# Heavy-Chain and Light-Chain Contacts on a Bacterial Response Regulator

The surface covered by this antibody Fv combines two kinds of chemistry. One part is largely nonpolar, built from leucines, a phenylalanine and a tryptophan on helices and a neighboring loop. The other is rich in acidic side chains on strands and loops. The target is a response regulator from *Hyphomicrobium*, a member of the family that relays signals in bacteria by accepting a phosphoryl group on an aspartate.

Target sequence: MTGSDTKNPSPATVLIVEDSVLVRLAIAAYLRDCGYRVIEAASSDEGLIVLQQSATMIDILFSDADVAGALDAFSLCQWSRKNRPKTKIVMAASPKGAAVAAGKLCEEGPYLAKPYEPQAVEDYIRRLLAVQNIEESS

Starting antibody, heavy and light chains: VH: EVQLQQSGAELVRPGSSVKISCKGSGYTFTSYSMNWVKQRPGQGLEWIGQIFPGADVTNYNGKFKGKATLTADKSSSTAYMQLSSLTSEDSAVYFCASTNYRLDYAIPFWGQGTSVTVSS VL: DIVLTQSPASLTVSLGQRATISCRASESVNVKSYSRLHWYQQKPGQPPKLLIYRASTLYSGIPARFSGSGSRTDFTLTINPVEADDVATYYCQQYSYSLLTFGGGTKLEIK

Here is the predicted structure of the unmutated complex.
Amino acid sequence: MTGSDTKNPSPATVLIVEDSVLVRLAIAAYLRDCGYRVIEAASSDEGLIVLQQSATMIDILFSDADVAGALDAFSLCQWSRKNRPKTKIVMAASPKGAAVAAGKLCEEGPYLAKPYEPQAVEDYIRRLLAVQNIEESS
Amino acid sequence: EVQLQQSGAELVRPGSSVKISCKGSGYTFTSYSMNWVKQRPGQGLEWIGQIFPGADVTNYNGKFKGKATLTADKSSSTAYMQLSSLTSEDSAVYFCASTNYRLDYAIPFWGQGTSVTVSS
Amino acid sequence: DIVLTQSPASLTVSLGQRATISCRASESVNVKSYSRLHWYQQKPGQPPKLLIYRASTLYSGIPARFSGSGSRTDFTLTINPVEADDVATYYCQQYSYSLLTFGGGTKLEIK
């Protein structure tokens, strides 16, 4: 049953949060072909449930920048950063952006140990907000 | 029918705190964000922040960090905003306002407003 | 933060004429194929009332004489024809990256 419990690590688990069925299925299939374990969520609310209930580490939260649900995508990412700090966050603003991001994950591979940067989304948001001349803003 | 019912007017002293409530009915409270908006007399609308009651996630306008604290009670479908260290600058009408992704966070539902007067 | 600049600050028009209110964003407010830019009407002593969302979509129950246009950074609210009931202050609003901002408002009066 647990063929990965020897010296071989389990593949990284990606939680994809995307309300477009066609985009979600395409990205999920692509990442599965690369060897990732993929969990699909059609809304930020489903994504939150998965993050809260996981007995296993979600290694990558792959979220559309605009998803259905009570949470927006940045608020889901904020929850994840606070409560799941080891989870890498990948955000895409378009289907093309999602395809590019999925391609980069495939290049890294599901078993390659790279330092995850849990601050990436926060740093991205902070840079966008820096236009207001605050510098040290949140 | 969606209704947001806010607590009544407050007359408070400088340096004190006040807590305003906003009870939502006619919709699923945890499926919406609750926003708070300040409006001083004769002035425009100023967003304070929001809470997502389903996840207990808050986002604040940086101007109001340390001034406002947003909480929610899912069981009573009530959102709260506490304002601390009150000054005359905090005298305003405060609205609660609810929205979600279906309207791209346009705000269709507003409370009636709560007047807070800080008397020196 | 995205700054929304409305112009003019105050506008006086005759009944039956066309009123045009501008909102300019300091950076694009587009998300996917939509502009997350919304318009409100507020009368004294009342909460704001949603008129238009996604730049151009009329909210339920709002008369067709209200319309919106624009994308990315430049947006327009048009009231045509202006009626007496339209005396109010109008606000634009955006929501990006979990931050919500309002424009400064445009006061409409009838001469």
């Amino acid at each position: 049953m647990t063929g990965s419990d020897t010296k071989n690590p389990s593949p990284a688990t990606v939680l994809i949060v995307e309300d477009s069925v066609l985009v979600r299925l395409a990205i999920a299939a692509y990442l599965r072909d690369c060897g990732y374990r993929v969990i699909e969520a059609a809304s930020s609310d489903e994504g939150l449930i998965v993050l809260q209930q996981s007995a296993t580490m979600i290694d990558i939260l792959f979220s559309d920048a605009d998803v259905a649900g009570a949470l927006d995508a940045f608020s889901l990412c904020q929850w994840s950063r606070k409560n799941r700090p080891k989870t890498k966050i990948v955000m895409a603003a378009s289907p093309k952006g999602a395809a590019v991001a999925a391609g980069k994950l495939c290049e890294e591979g599901p078993y390659l140990a790279k330092p995850y940067e849990p601050q990436a989304v926060e740093d991205y948001i902070r840079r966008l907000l820096a236009v207001q001349n605050i510098e040290e803003s949140s | 029918e969606v209704q947001l019912q806010q607590s009544g007017a407050e007359l408070v002293r400088p340096g004190s705190s006040v807590k305003i409530s906003c009870k939502g009915s006619g919709y699923t409270f945890t499926s919406y964000s609750m926003n708070w908006v300040k409006q001083r007399p004769g002035q425009g609308l100023e967003w304070i922040g929001q809470i997502f009651p389903g996840a207990d996630v808050t986002n604040y306008n940086g101007k109001f960090k340390g001034k406002a604290t947003l909480t929610a009670d899912k069981s009573s479908s009530t959102a709260y905003m506490q304002l601390s260290s009150l000054t005359s600058e905090d005298s305003a009408v405060y609205f609660c306002a609810s929205t979600n992704y279906r309207l791209d966070y346009a705000i269709p539902f507003w409370g009636q407003g709560t007047s807070v007067t800080v008397s020196s | 933060d995205i700054v929304l600049t409305q112009s003019p600050a105050s506008l006086t028009v005759s009944l039956g004429q066309r009123a045009t209110i501008s909102c300019r964003a300091s950076e694009s407010v587009n998300v996917k194929s939509y502009s997350r830019l919304h318009w409100y009407q507020q009368k004294p002593g009342q909460p704001p009332k949603l008129l238009i969302y996604r730049a151009s979509t009329l909210y339920s129950g709002i008369p067709a004489r209200f319309s919106g246009s624009g994308s990315r950074t430049d947006f327009t609210l048009t009231i045509n024809p202006v009626e007496a009931d339209d005396v109010a202050t109008y606000y634009c609003q955006q929501y990006s990256y979990s931050l919500l901002t309002f424009g400064g408002g445009t006061k409409l009066e009838i001469k």

Residues are numbered sequentially along each chain. All structures and binding effects described here were computed; none was measured in a laboratory.

In the starting model, heavy-chain CDR-H2 lay over target residues Leu48, Ala70, Leu71, Ser75 and Trp79, while CDR-H3 reached the loop from Ala68 to Asp72. The light chain supplied charge: Lys32 formed salt bridges with Glu18, Asp19 and Asp64, and Arg36 formed one with Asp66. This antibody was the first working design, and each mutant below was compared with the working design of its moment.

## Heavy-chain position 57 in CDR-H2

The first mutant carried glutamine in place of heavy-chain Val57. The valine had packed against target Ser75 and Trp79. The predicted effect was negative, so valine stayed. The model gave no reliable placement for the glutamine. A likely reason is polarity: an amide is less suited than a hydrocarbon side chain to the face of a tryptophan.

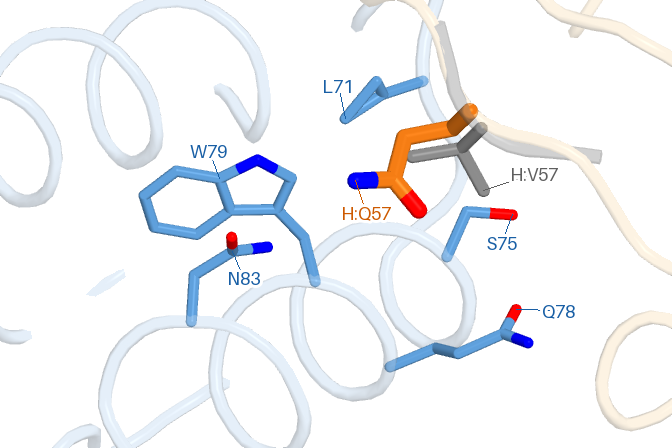
Glutamine in place of heavy-chain Val57, near target residues Leu71, Ser75 and Trp79; the old side chain is gray, the new one orange and the target blue. Dashes in these pictures mark polar contacts in a single prediction; a bond that most other predictions lack is treated as absent in the text.

The next mutant placed proline in place of the same Val57, again at the contact with target Ser75 and Trp79. This mutation was also computed to be unfavorable, and the working design was unchanged. Proline is nonpolar, so polarity cannot be the explanation here. Its rigid ring, which restricts the backbone, may have suited this stretch of CDR-H2 poorly, but its position was too uncertain to show how.

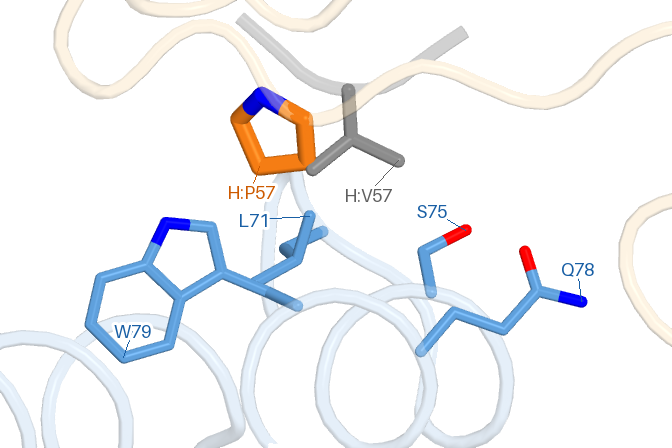
Proline in place of heavy-chain Val57, near target residues Leu71, Ser75 and Trp79.

## Combined mutations across both chains

A triple mutant had asparagine in place of heavy-chain Thr30, threonine in place of light-chain Ser98 and methionine in place of light-chain Leu99. Thr30 had only grazed target Ala70, Ser98 had hydrogen-bonded to target Asp72, and Leu99 had made no steady contact. Computed binding went down, and none of the three mutations was kept. No new side chain could be placed with confidence. Disturbing the Ser98 hydrogen bond is one possible cause, though the mutations were not tested separately.

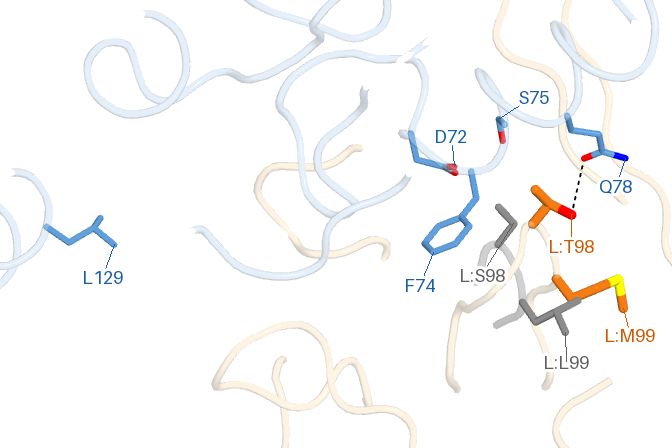
Threonine in place of light-chain Ser98 and methionine in place of light-chain Leu99, near target residues Asp72 and Phe74.

Another mutant combined isoleucine in place of heavy-chain Ala55, arginine in place of light-chain Val31 and methionine in place of light-chain Tyr97. Ala55 had packed on target Leu48 and Leu71, Val31 on Asp66, and Tyr97 on Phe74. The combination was predicted to be negative and was set aside. The new contacts remained unresolved. An arginine near Asp66 might look attractive on charge alone, but any such benefit did not rescue the set. Methionine's lack of an aromatic ring to meet Phe74 may have contributed.

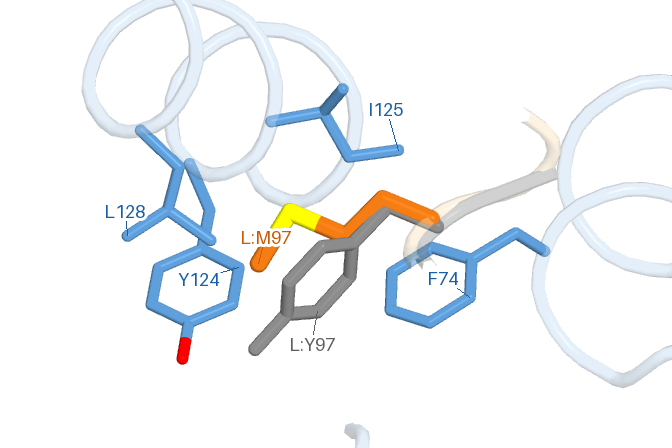
Methionine in place of light-chain Tyr97, laid onto the earlier design's pose, near target residues Phe74 and Tyr124.

The following mutant had valine in place of heavy-chain Thr30, leucine in place of heavy-chain Thr58 and tyrosine in place of light-chain Val31. The two threonines had made only slight contact, with target Ala70 and Gln78 respectively, whereas Val31 had packed on Asp66. Together the mutations were computed to be unfavorable, leaving the working design as it was. The model did not settle on positions for them. Tyrosine is much larger than valine and may have crowded the space beside Asp66, but the result cannot be assigned to one site.

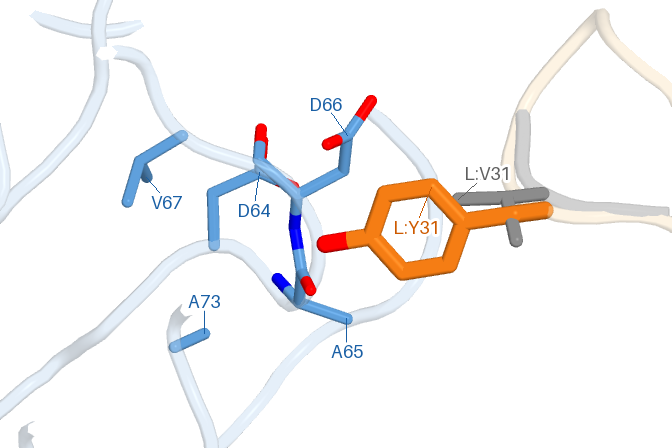
Tyrosine in place of light-chain Val31, laid onto the earlier design's pose, near target residues Asp64, Asp66 and Val67.

Next came leucine in place of heavy-chain Phe52, alanine in place of light-chain Val31 and proline in place of light-chain Tyr97. Phe52 had packed on target Ala70, Leu71 and Ser75, Val31 on Asp66, and Tyr97 on Phe74. Computed binding again fell, and the mutant was not adopted. Its replacement contacts could not be defined. All three mutations reduced side-chain size, and two removed an aromatic ring, so lost packing is a reasonable inference for the group as a whole.

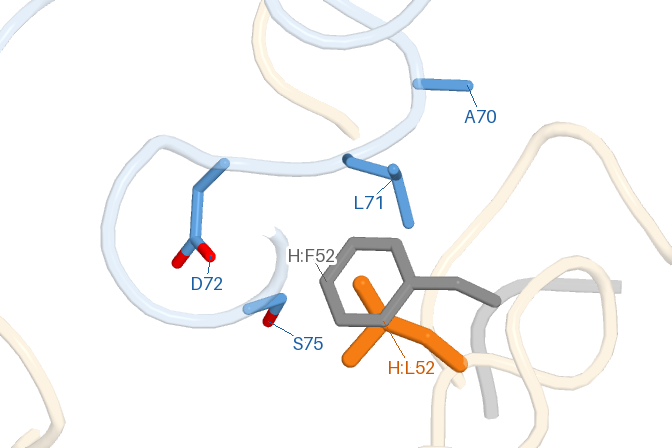
Leucine in place of heavy-chain Phe52, near target residues Ala70, Leu71 and Ser75.

## The light-chain tyrosines of CDR-L3

A single mutant placed histidine in place of light-chain Tyr95, which had both hydrogen-bonded to and packed on target Asp72. The predicted effect was negative, and tyrosine was retained. Histidine had no dependable position in the model. It is also aromatic, but smaller and without tyrosine's hydroxyl group, which may have weakened the pairing with Asp72.

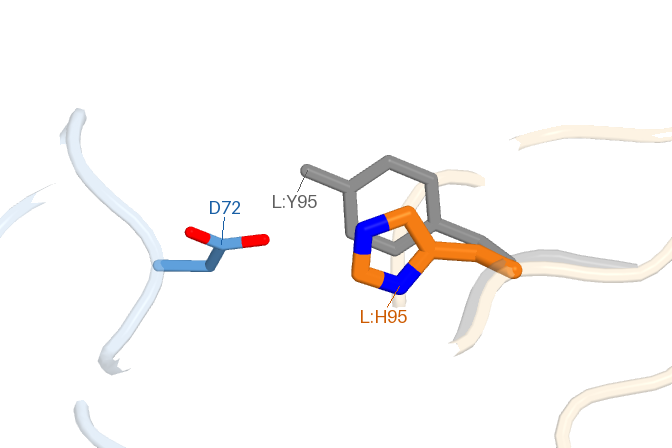
Histidine in place of light-chain Tyr95, laid onto the earlier design's pose, near target residue Asp72.

Another triple mutant had arginine in place of heavy-chain Asn59, arginine in place of light-chain Tyr95 and glutamine in place of light-chain Tyr97. Asn59 had hydrogen-bonded to target Ser75, Tyr95 had engaged Asp72, and Tyr97 had packed on Phe74. The set was computed to be unfavorable and went no further. No clear contacts emerged for the new residues. Arginine's charge opposite Asp72 evidently did not offset the other changes, perhaps because two aromatic rings had been removed.

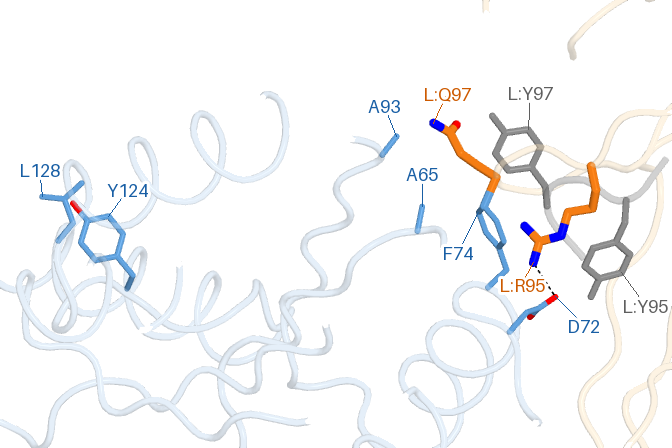
Arginine in place of light-chain Tyr95 and glutamine in place of light-chain Tyr97, near target residues Asp72 and Phe74.

## CDR-H2 and CDR-H3 over the helix and loop

This mutant combined glutamine in place of heavy-chain Gly54, isoleucine in place of heavy-chain Val57 and glycine in place of heavy-chain Leu103. Gly54 had barely met target Leu48, Val57 had packed on Ser75 and Trp79, and Leu103 had made no steady contact. The predicted effect was strongly positive, and all three mutations entered the working design. The pose shifted: Gln54 packed on Leu48, Ile57 on Leu48, Leu71 and Trp79, and Gly103 lightly met Gly69. Phe52 gained packing on Leu48, while Tyr101 lost its contact with Gly69. Isoleucine's larger nonpolar surface probably suited the leucines and tryptophan, but the three mutations share the credit.

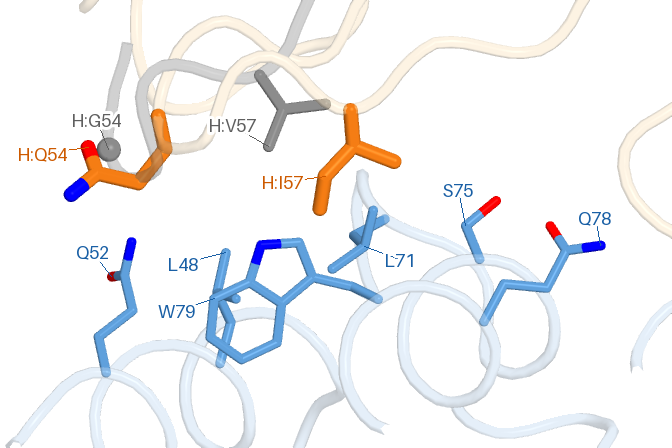
Isoleucine in place of heavy-chain Val57 and glutamine in place of heavy-chain Gly54, near target residues Leu48, Leu71 and Trp79.

On this new background, leucine was tested in place of heavy-chain Ala55, which now packed on target Leu48 alone. Computed binding went down sharply, and alanine stayed. The leucine could not be placed with confidence. Although it is nonpolar like its neighbors, its bulk may have been too great for a site occupied by a small side chain.

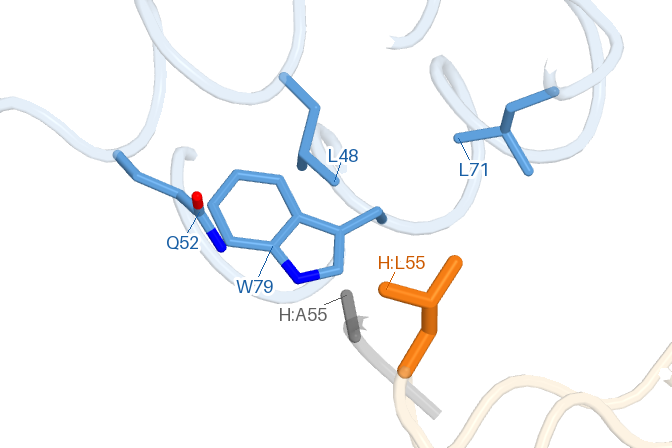
Leucine in place of heavy-chain Ala55, near target residues Leu48, Leu71 and Trp79.

In CDR-H3, serine was placed in place of heavy-chain Tyr105. The tyrosine side chain had hydrogen-bonded to the backbone of target Gly69 and Asp72 and had packed on Ala70 and Asp72. The predicted effect was essentially neutral, and the working design kept its tyrosine. Serine made no steady contact with the target. The contacts alone do not explain why so visible a loss cost so little.

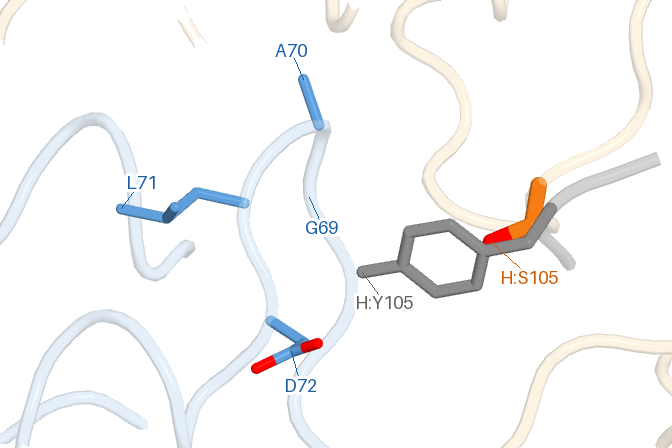
Serine in place of heavy-chain Tyr105, near target residues Gly69, Ala70, Leu71 and Asp72.

A further triple mutant had leucine in place of heavy-chain Ala55, leucine in place of heavy-chain Ile57 and glutamine in place of light-chain Tyr97. Ala55 had packed on target Leu48, Ile57 on Leu48, Leu71 and Trp79, and Tyr97 on Phe74, Gly97 and Val100. The combination was computed to be highly unfavorable and was dropped. None of its new contacts was well defined. Leucine at position 55 had been similarly unfavorable by itself, so its bulk may account for much of the fall; the separate effects of the other two mutations were not revealed.

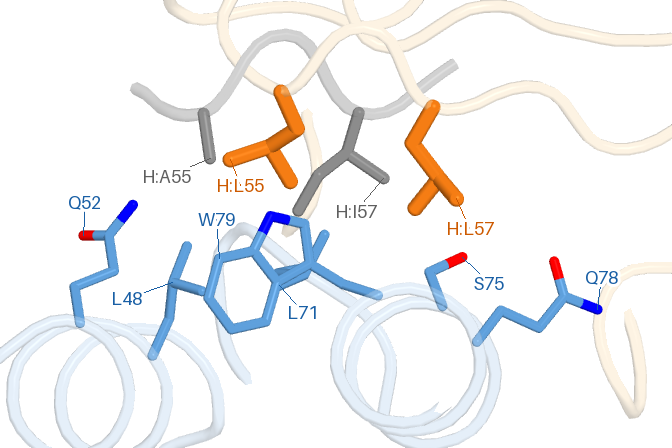
Leucine in place of heavy-chain Ile57 and leucine in place of heavy-chain Ala55, near target residues Leu48, Leu71 and Trp79.

## Light-chain Tyr97 in isolation

Glutamine in place of light-chain Tyr97 was then examined alone, at the site where tyrosine packed on target Phe74, Gly97 and Val100. Its predicted effect was negative, so Tyr97 remained. Glutamine only brushed Asp72 and Phe74. Elsewhere, light-chain Lys32 gained a hydrogen bond to the backbone of Asp66, Arg36 a salt bridge with Asp66, and Ser98 a hydrogen bond from its own backbone to Asp72. Heavy-chain Ala55 lost Leu48, and Tyr105 lost Ala70. The added polar contacts apparently did not make up for the lost aromatic packing.

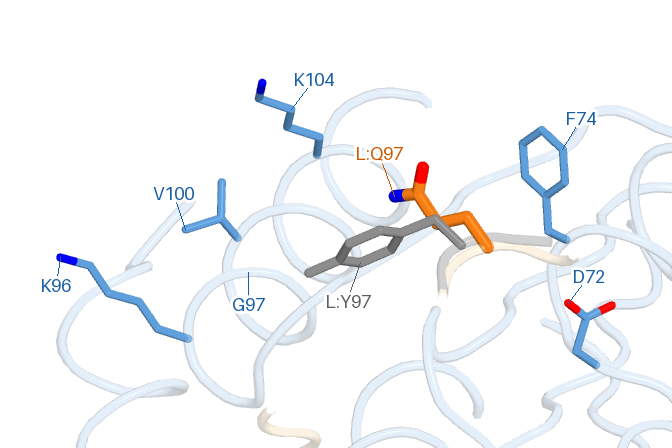
Glutamine in place of light-chain Tyr97, near target residues Phe74, Gly97 and Val100.

## Heavy-chain position 106 in CDR-H3

The last mutant had glutamate in place of heavy-chain Ala106, a residue with no steady contact with the target. The mutation was computed to be strongly favorable and was carried into the working design. Glu106 itself still made no steady contact. Around it, heavy-chain Tyr32 gained packing on Ala70, Arg102 a salt bridge with Glu46, and the Tyr105 side chain a hydrogen bond to the backbone of Val67. Ala55 lost Leu48, while Tyr105 lost its links to Gly69 and Ala70. The benefit therefore seems indirect, and the contacts do not show how glutamate produced it.

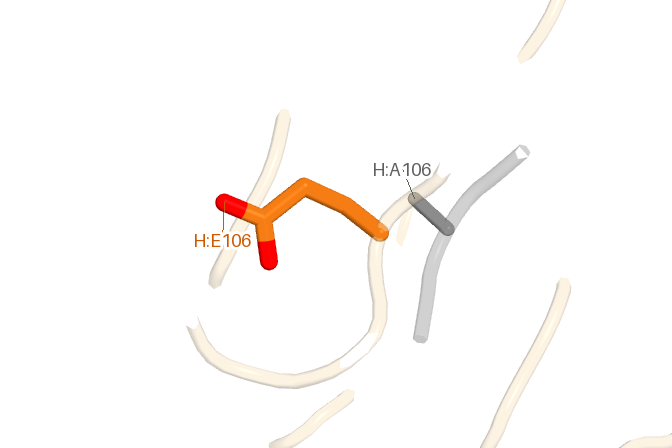
Glutamate in place of heavy-chain Ala106, with no target residue close enough to be drawn.

## The final interface

The best predicted design carried four heavy-chain mutations: Gln54, Ile57, Gly103 and Glu106. Its computed binding was far stronger than that of the starting antibody, although confidence in the modeled interface was only moderate.

Final antibody, heavy and light chains: VH: EVQLQQSGAELVRPGSSVKISCKGSGYTFTSYSMNWVKQRPGQGLEWIGQIFPQADITNYNGKFKGKATLTADKSSSTAYMQLSSLTSEDSAVYFCASTNYRGDYEIPFWGQGTSVTVSS VL: DIVLTQSPASLTVSLGQRATISCRASESVNVKSYSRLHWYQQKPGQPPKLLIYRASTLYSGIPARFSGSGSRTDFTLTINPVEADDVATYYCQQYSYSLLTFGGGTKLEIK

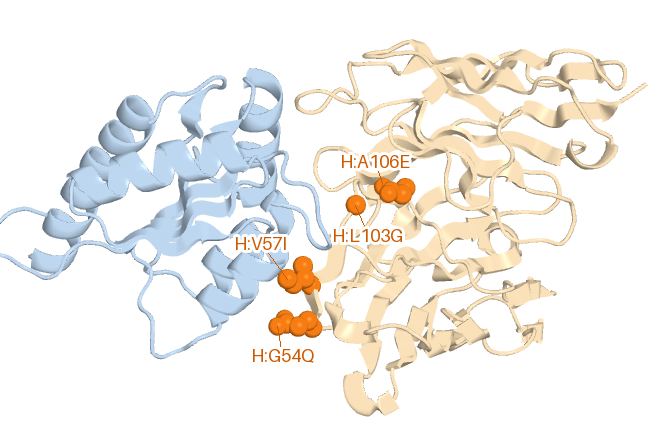
The whole final complex, with the target pale blue, the binder pale orange and the side chains that differ from the start shown as orange spheres.

## What this target wants from a binder

The predictions favored nonpolar side chains over target Leu48, Ala70, Leu71 and Trp79. Heavy-chain Phe52 and Ile57 filled that role in the final model. At position 57, glutamine and proline were unfavorable alone; isoleucine succeeded, and leucine failed, only in combinations. Position 55 favored a small residue: leucine was strongly unfavorable alone, and isoleucine appeared in an unfavorable set.

On the light chain, Tyr97 is best kept aromatic, since glutamine alone weakened predicted binding. Tyr95 is best kept as tyrosine beside Asp72, given the result with histidine. Basic residues suited the acidic region: in the final model, light-chain Lys32 met Glu18, Asp19 and Asp64, and heavy-chain Arg102 met Asp45 and Glu46. These basic residues were never mutated, so their importance is inferred from contacts alone.

Light-chain Val31 is a cautious choice to keep, because its replacements were tested only within unfavorable combinations. Heavy-chain Tyr105 appeared more tolerant, at least toward serine before Glu106 was introduced. Finally, Glu106 showed that a residue without target contact can still matter to the prediction. The main things to avoid are bulk at position 55, polarity at position 57 and loss of the CDR-L3 tyrosines.